Minibinder design against a Streptococcus DUF6630 family protein

Target sequence: PYDIIESVKILIVIKDILGDKLMTDKEKSIYRDIIHLLTDNTTVHENLEQCLESPKGYLISNFDRFDERGMDEDDNEHDIVWIAIVDELLETGKVVELDCRVELEDFLYVFQPLVDAAGLELSDEWFDEDESVPQWCNILDKKWLSEDTYVAGIDIDSDSYVIFPSQRETLKKLLLLGKQLNHRFDLAKNL

Starting binder, 63 residues: PPKTAEELELELLSVLFDLRLEMDPAADQGPTDESDEKIQRLISEAKRLYDELVAAAIAEAAQ

Computed backbone of the complex, before any changes:
Amino acid sequence: PYDIIESVKILIVIKDILGDKLMTDKEKSIYRDIIHLLTDNTTVHENLEQCLESPKGYLISNFDRFDERGMDEDDNEHDIVWIAIVDELLETGKVVELDCRVELEDFLYVFQPLVDAAGLELSDEWFDEDESVPQWCNILDKKWLSEDTYVAGIDIDSDSYVIFPSQRETLKKLLLLGKQLNHRFDLAKNL
Amino acid sequence: PPKTAEELELELLSVLFDLRLEMDPAADQGPTDESDEKIQRLISEAKRLYDELVAAAIAEAAQ
């Protein structure tokens, strides 16, 4: 019995070392829920399923994109999957990525197609060009209140903003799902 | 079966998210009686969920 206790302690240490990089079936299921909330694109679903099965394999197959972000196959699998989700959404026009120092004119130009697709109003007269992305997103949250729609953000731990318009209930679901993976969706203004 | 501490934490975060949104209306719209009632309901629900979360956490720690 006491040898079992020591064996359990050793097994726990080994699982900690190995488990920091391994995804569980529950975690994969949560990622799938997030992916299906973000897009109906079946090609994206297939690509990200391959990523969930082999994050390193996905990175190697998409090396140039990951290399530009300073990532390689030794990075944490959860980080690889998270970036893969963002990159697939960028490639299919479901989100936009903006440098933190973007000028207002470029913010509006880049975001306009997503705003149009969501049937929302966007006017350059609403904004102060001397502000920045969080303040501009806060303005949009107020302007879109009657649509119960907000600017959502995906936190990728970078000096860029990944944003998209989202209804309240969808953003809330994404936020709660992300929390279970230690990944952050939030109002873009709070990122 | 009773809710786990993890399930209760997620429910509390959901209520707190709604509360954040209700407490930050556009200044040009101002508060309404309906908004004030929703805020009070959300505060009450958050208090209830917090109490249940603490109880669940204590029970799980005792296992």

The site was a largely helical face of the target, where the hydrophobic L171, L175 and L187 lay among basic residues such as R168, K172, K179 and K189. The binder met it mainly with its first helix. All structures were predicted, and each effect came from comparing modelled interfaces rather than from measurement. Mutations are numbered on the binder, and each variant was compared with the working design, the best one up to that point.

The first variant, D28→T, replaced an aspartate that had no stable contact with the target. It was predicted to be harmless, with no advantage. The threonine only grazed target K142, and the salt bridge from binder D18 to target R168 disappeared at no apparent cost. The starting binder remained the working design.

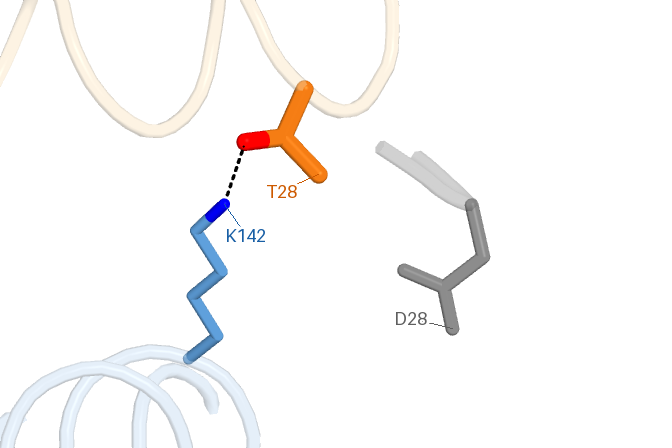
D28→T near target K142, with the old side chain in gray, the new one in orange and target residues in blue. These views use one predicted model apiece and draw its polar contacts as dashes; only those that persist from model to model count as bonds in the text.

E9→R and F17→L were made together. E9 had brushed target K179, while F17 had rested against target L171, K172 and L175. The pair gave a large predicted loss and was dropped. The binder could no longer be placed reliably. Leucine may have underfilled the ring's hydrophobic seat, or arginine may have been repelled by K179.

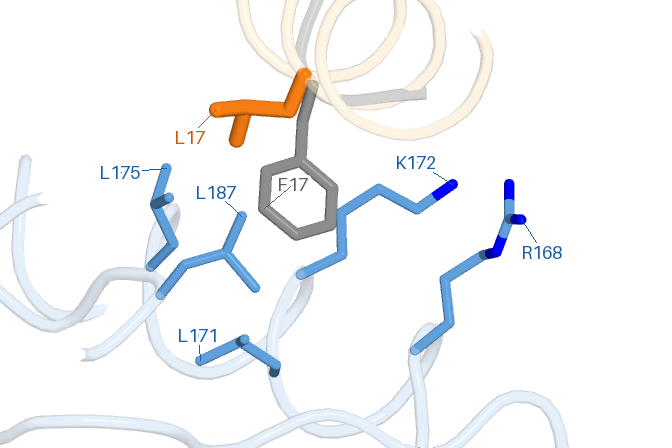
F17→L overlaid on the earlier pose, with target R168, L171, K172, L175 and L187.

Next came L13→I with D18→N. L13 had lain against target K179, and D18 had formed salt bridges with target R168 and K172, close to the acidic E169. The variant was predicted to be very harmful and was discarded. No dependable pose emerged, so the cost of branching near the helix backbone at 13 could not be separated from that of losing the charge at 18.

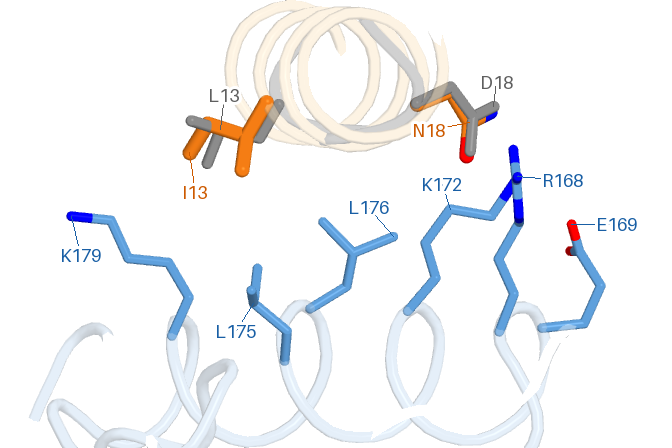
D18→N and L13→I with target R168, E169, K172, L175, L176 and K179.

L13→Q put a polar group in place of the leucine beside target K179, and the accompanying P25→W enlarged a residue with no lasting target contact. A predicted loss followed, and neither was kept. Q13 contacted target L176 and K179, and W25 reached target L145. Despite the added contacts, glutamine was probably a poorer partner for these nonpolar surfaces.

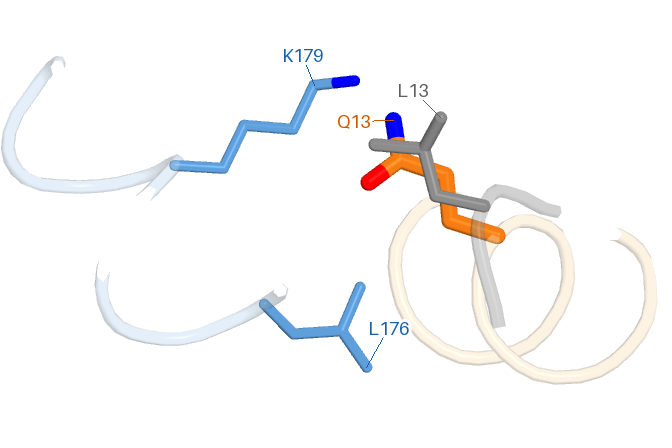
L13→Q beside target L176 and K179.

L10→I altered the residue touching target Q180, while E22→S removed an acid paired with target R168. This combination was predicted to be harmful and was set aside. I10 kept Q180 and added target L176, but S22 made no stable contact. The missing salt bridge was a plausible cause, though it was not tested alone.

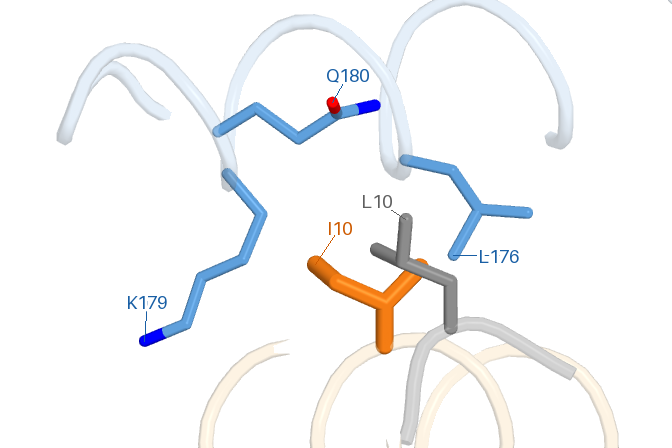
L10→I among target L176, K179 and Q180.

L13→Q was then made by itself, again replacing the leucine against target K179. The predicted loss was large, and the leucine stayed. Q13 still touched K179, but binder L21 lost target L187. Position 13 seemed to suit leucine, which can lie along the hydrocarbon stem of a lysine. The milder loss with P25→W present suggested that the tryptophan had partly compensated.

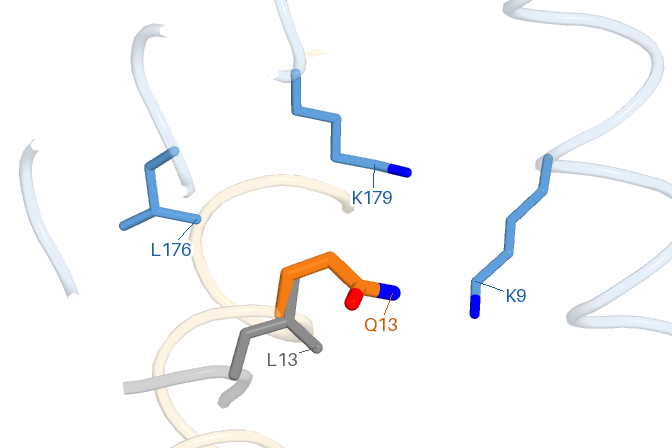
L13→Q with target K9, L176 and K179.

One variant combined F17→K, R20→W and L21→H. F17 had sat on target L171, K172 and L175, R20 had paired with target D186, and L21 had contacted target Y150, R168 and L187. The set was predicted to be strongly harmful and was rejected. Its placement was uncertain. A lysine on a hydrophobic patch ringed by positive charges was a likely problem, but any of the three could have contributed.

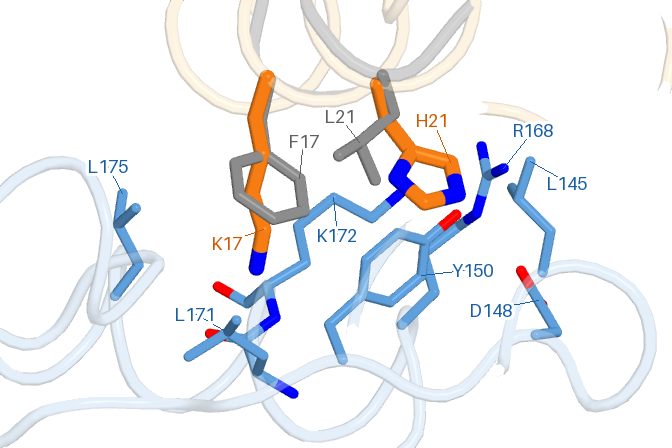
F17→K and L21→H overlaid on the earlier pose, with target L145, Y150, R168, L171, K172 and L175 among the residues drawn.

L13→Q was also paired with E22→H, changing the residues that met target K179 and R168, respectively. This produced a large predicted loss, with no reliable pose, and was not kept. L13→Q had been as damaging alone, so little could be learned about the histidine.

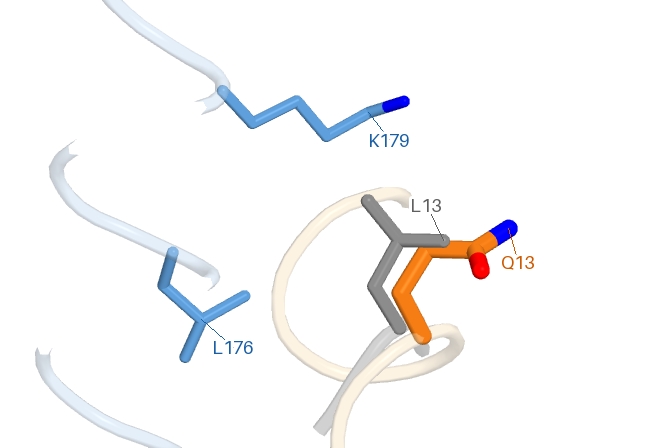
L13→Q near target L176 and K179.

D24→K reversed the charge of a residue salt-bridged to target K189, and P25→L replaced the proline that had no steady partner. Together they were predicted to be harmful and were dropped. K24 only skimmed target N138 and K189, while L25 met target L145. Binder D28 gained a salt bridge with target K142, and target L187 traded binder L21 for F17. Setting a lysine opposite K189 may have outweighed the new contacts.

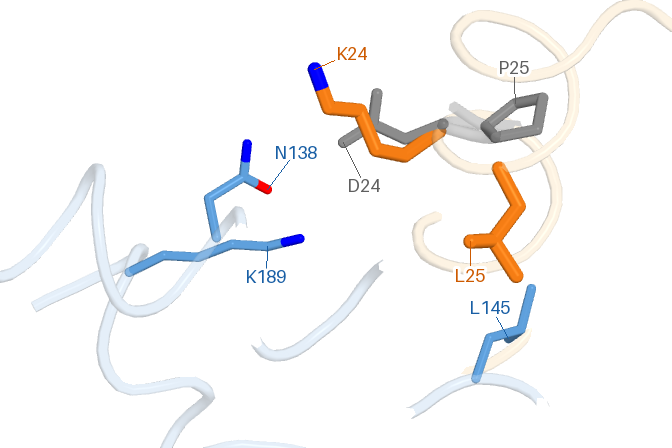
D24→K and P25→L with target N138, L145 and K189.

E9→P, F17→M and E22→A removed, respectively, a slight contact with target K179, the ring on target L171, K172 and L175, and a salt bridge to target R168. The result was a large predicted loss, and all three were discarded. No trustworthy pose was found. Proline could have disrupted the helix, and the missing ring or charge could equally have mattered.

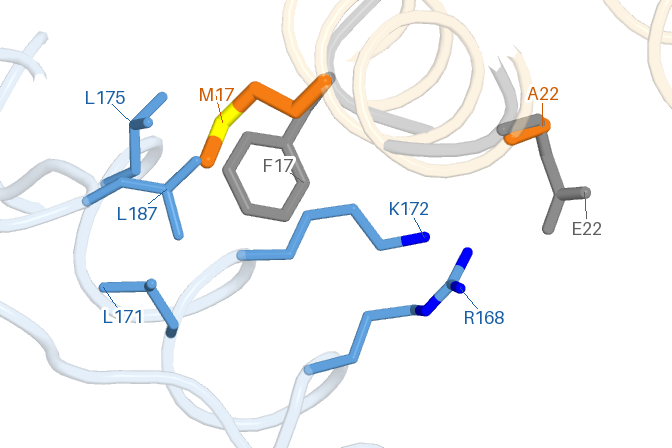
F17→M and E22→A overlaid on the earlier pose, with target R168, L171, K172, L175 and L187.

R20→Q, on its own, replaced the arginine paired with target D186. It brought a predicted gain, and the variant became the working design. Q20 hydrogen-bonded to target N190, binder L10 picked up target L176, and binder D18 lost its bridge to target R168. A neutral amide may have suited this generally basic surface better than a positive charge, even one with a partner.

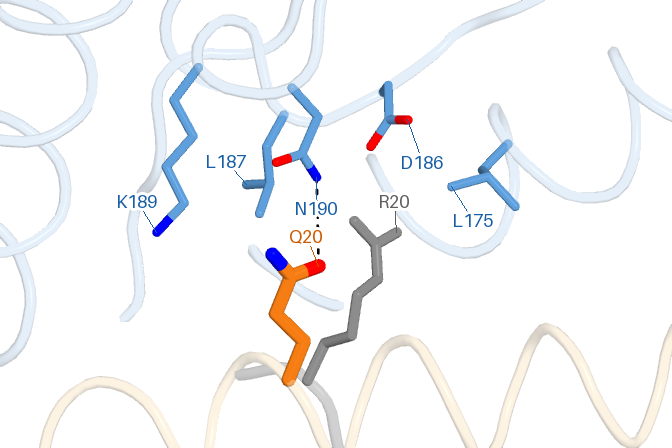
R20→Q with target L175, D186, L187, K189 and N190.

On that background, E22→D shortened the acid paired with target R168, and P25→A replaced a proline that now touched target L145. The pair was predicted to be helpful, and both joined the working design. Each kept its partner, while binder D18 regained R168 and binder Q29 reached L145. Alanine may have relaxed the backbone, or aspartate may have positioned R168 better; neither was tested separately.

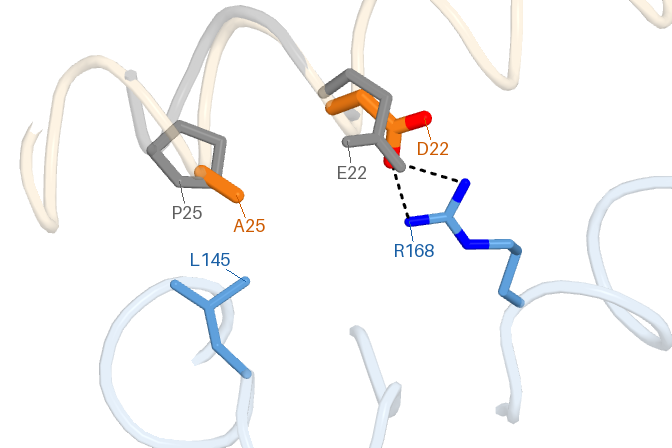
E22→D and P25→A beside target R168 and L145.

L13→W enlarged the residue against target K179, and D18→Q neutralized the acid bridging target R168 and K172. A large predicted loss ruled the pair out. W13 spread over target K9, I12 and K179, but Q18 only grazed K172. Target K179 also lost a salt bridge with binder E9 and contact with binder L10, both present in the working design. The tryptophan may have crowded its neighbors, compounding the loss of charge pairing at 18.

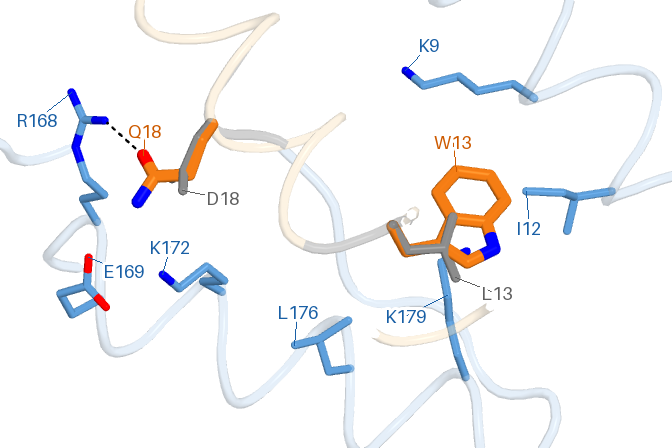
L13→W and D18→Q with target K9, I12, R168, E169, K172, L176 and K179.

S14→E, L21→V and D28→T were introduced together. In the working design, S14 had touched target L176, L21 had touched target Y150, R168 and L187, and D28 had touched target K142. The three gave a predicted gain and were carried forward. E14 kept L176 and formed a salt bridge with target K172. V21 held Y150 and R168, leaving L187 to binder Q20, and T28 contacted both K142 and target L145. The new charge pair was a plausible reason, especially as D28→T had earlier been neutral, but it was not isolated.

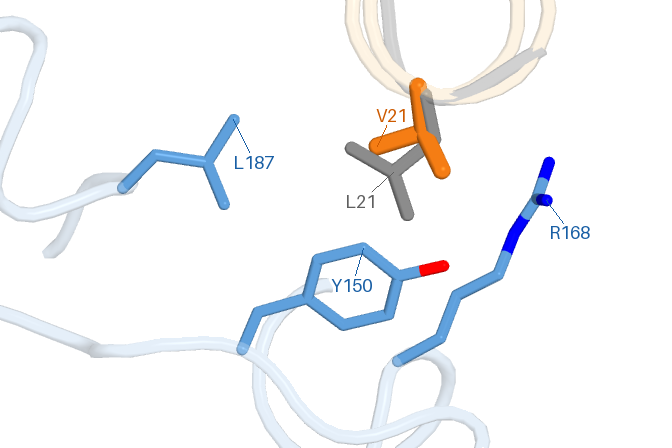
L21→V with target Y150, R168 and L187.

L19→F changed a residue with no persistent target contact. It made no appreciable predicted difference and was not adopted. The phenylalanine found no partner either, suggesting that this position lay outside the interface.

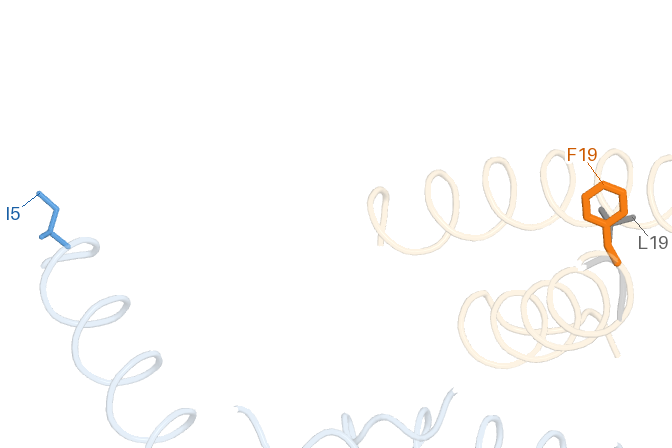
L19→F with target I5.

E9→S shortened a residue that by now lay against target I12 and K179 and formed a salt bridge with the latter. It was predicted to be harmless, though no better, so E9 stayed. Serine lost these contacts, which implied that they contributed little, perhaps because they were exposed to solvent.

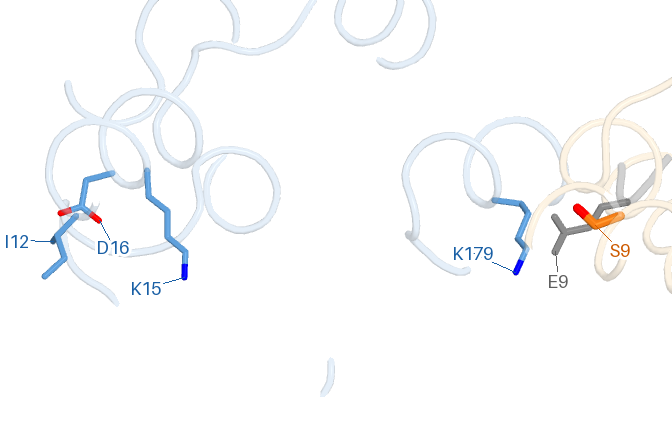
E9→S with target I12, K15, D16 and K179.

E6→K, L16→F and A25→G formed another variant. E6 had no stable target contact at this stage, L16 had met target I5 and V8, and A25 had met target L145. The predicted effect was about neutral, and the working design stood. Neither K6 nor F16 engaged the target, and G25 only brushed L145. The lost contacts were probably peripheral, although opposing effects could have cancelled.

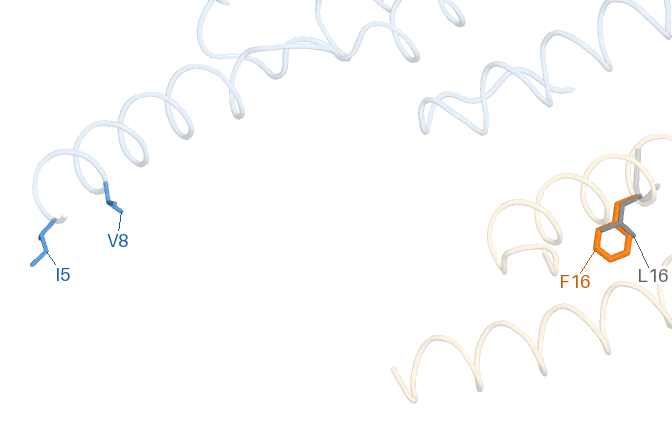
L16→F with target I5 and V8.

M23→E replaced a methionine lying against target P1 and Y2. This was predicted to be harmless but offered no gain, and it was not kept. The glutamate made no lasting contact, suggesting that little depended on this position's hold on the target's N-terminus.

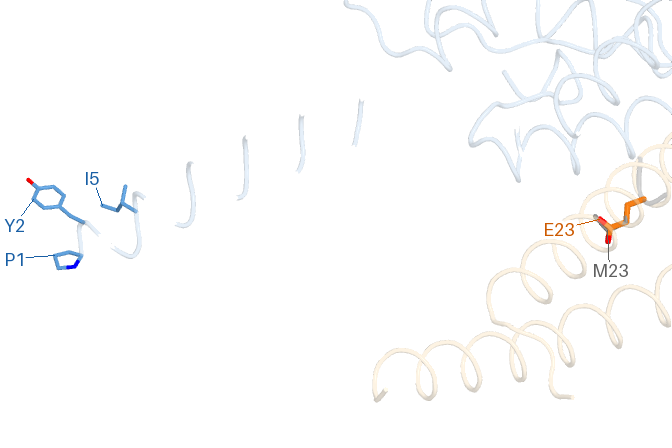
M23→E with target P1, Y2 and I5.

The best design overall carried S14→E, R20→Q, L21→V, E22→D, P25→A and D28→T. It showed a large predicted gain over the starting binder, and its interface was modelled with confidence.

Final binder: PPKTAEELELELLEVLFDLQVDMDAAATQGPTDESDEKIQRLISEAKRLYDELVAAAIAEAAQ

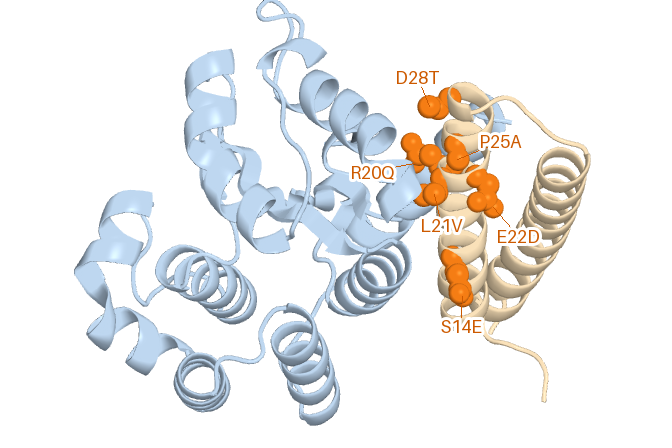
The final complex, with the target in pale blue, the binder in pale orange and side chains that differ from the start as orange spheres.

The predictions favored a helix with a hydrophobic center and acids facing the target's basic residues. The center comprised leucine at 13 against target I12 and K179, phenylalanine at 17 on target L171, K172 and L175, and an aliphatic residue at 21 against target Y150 and R168. Around it, the best design placed acids at 14 and 18 for target K172, at 18 and 22 for target R168, and at 24 for target K189. Neutral glutamine was preferred to arginine at 20, near target N190, and small residues at 25 and 28 sufficed beside target L145.

The clearest thing to avoid was glutamine at 13. Every variant that replaced F17, or removed the negative charge at 18, 22 or 24, was also a predicted loss, although each carried other mutations. Positions 19 and 23 tolerated the substitutions tried, as did 9 with serine and, in combination, 6 and 16.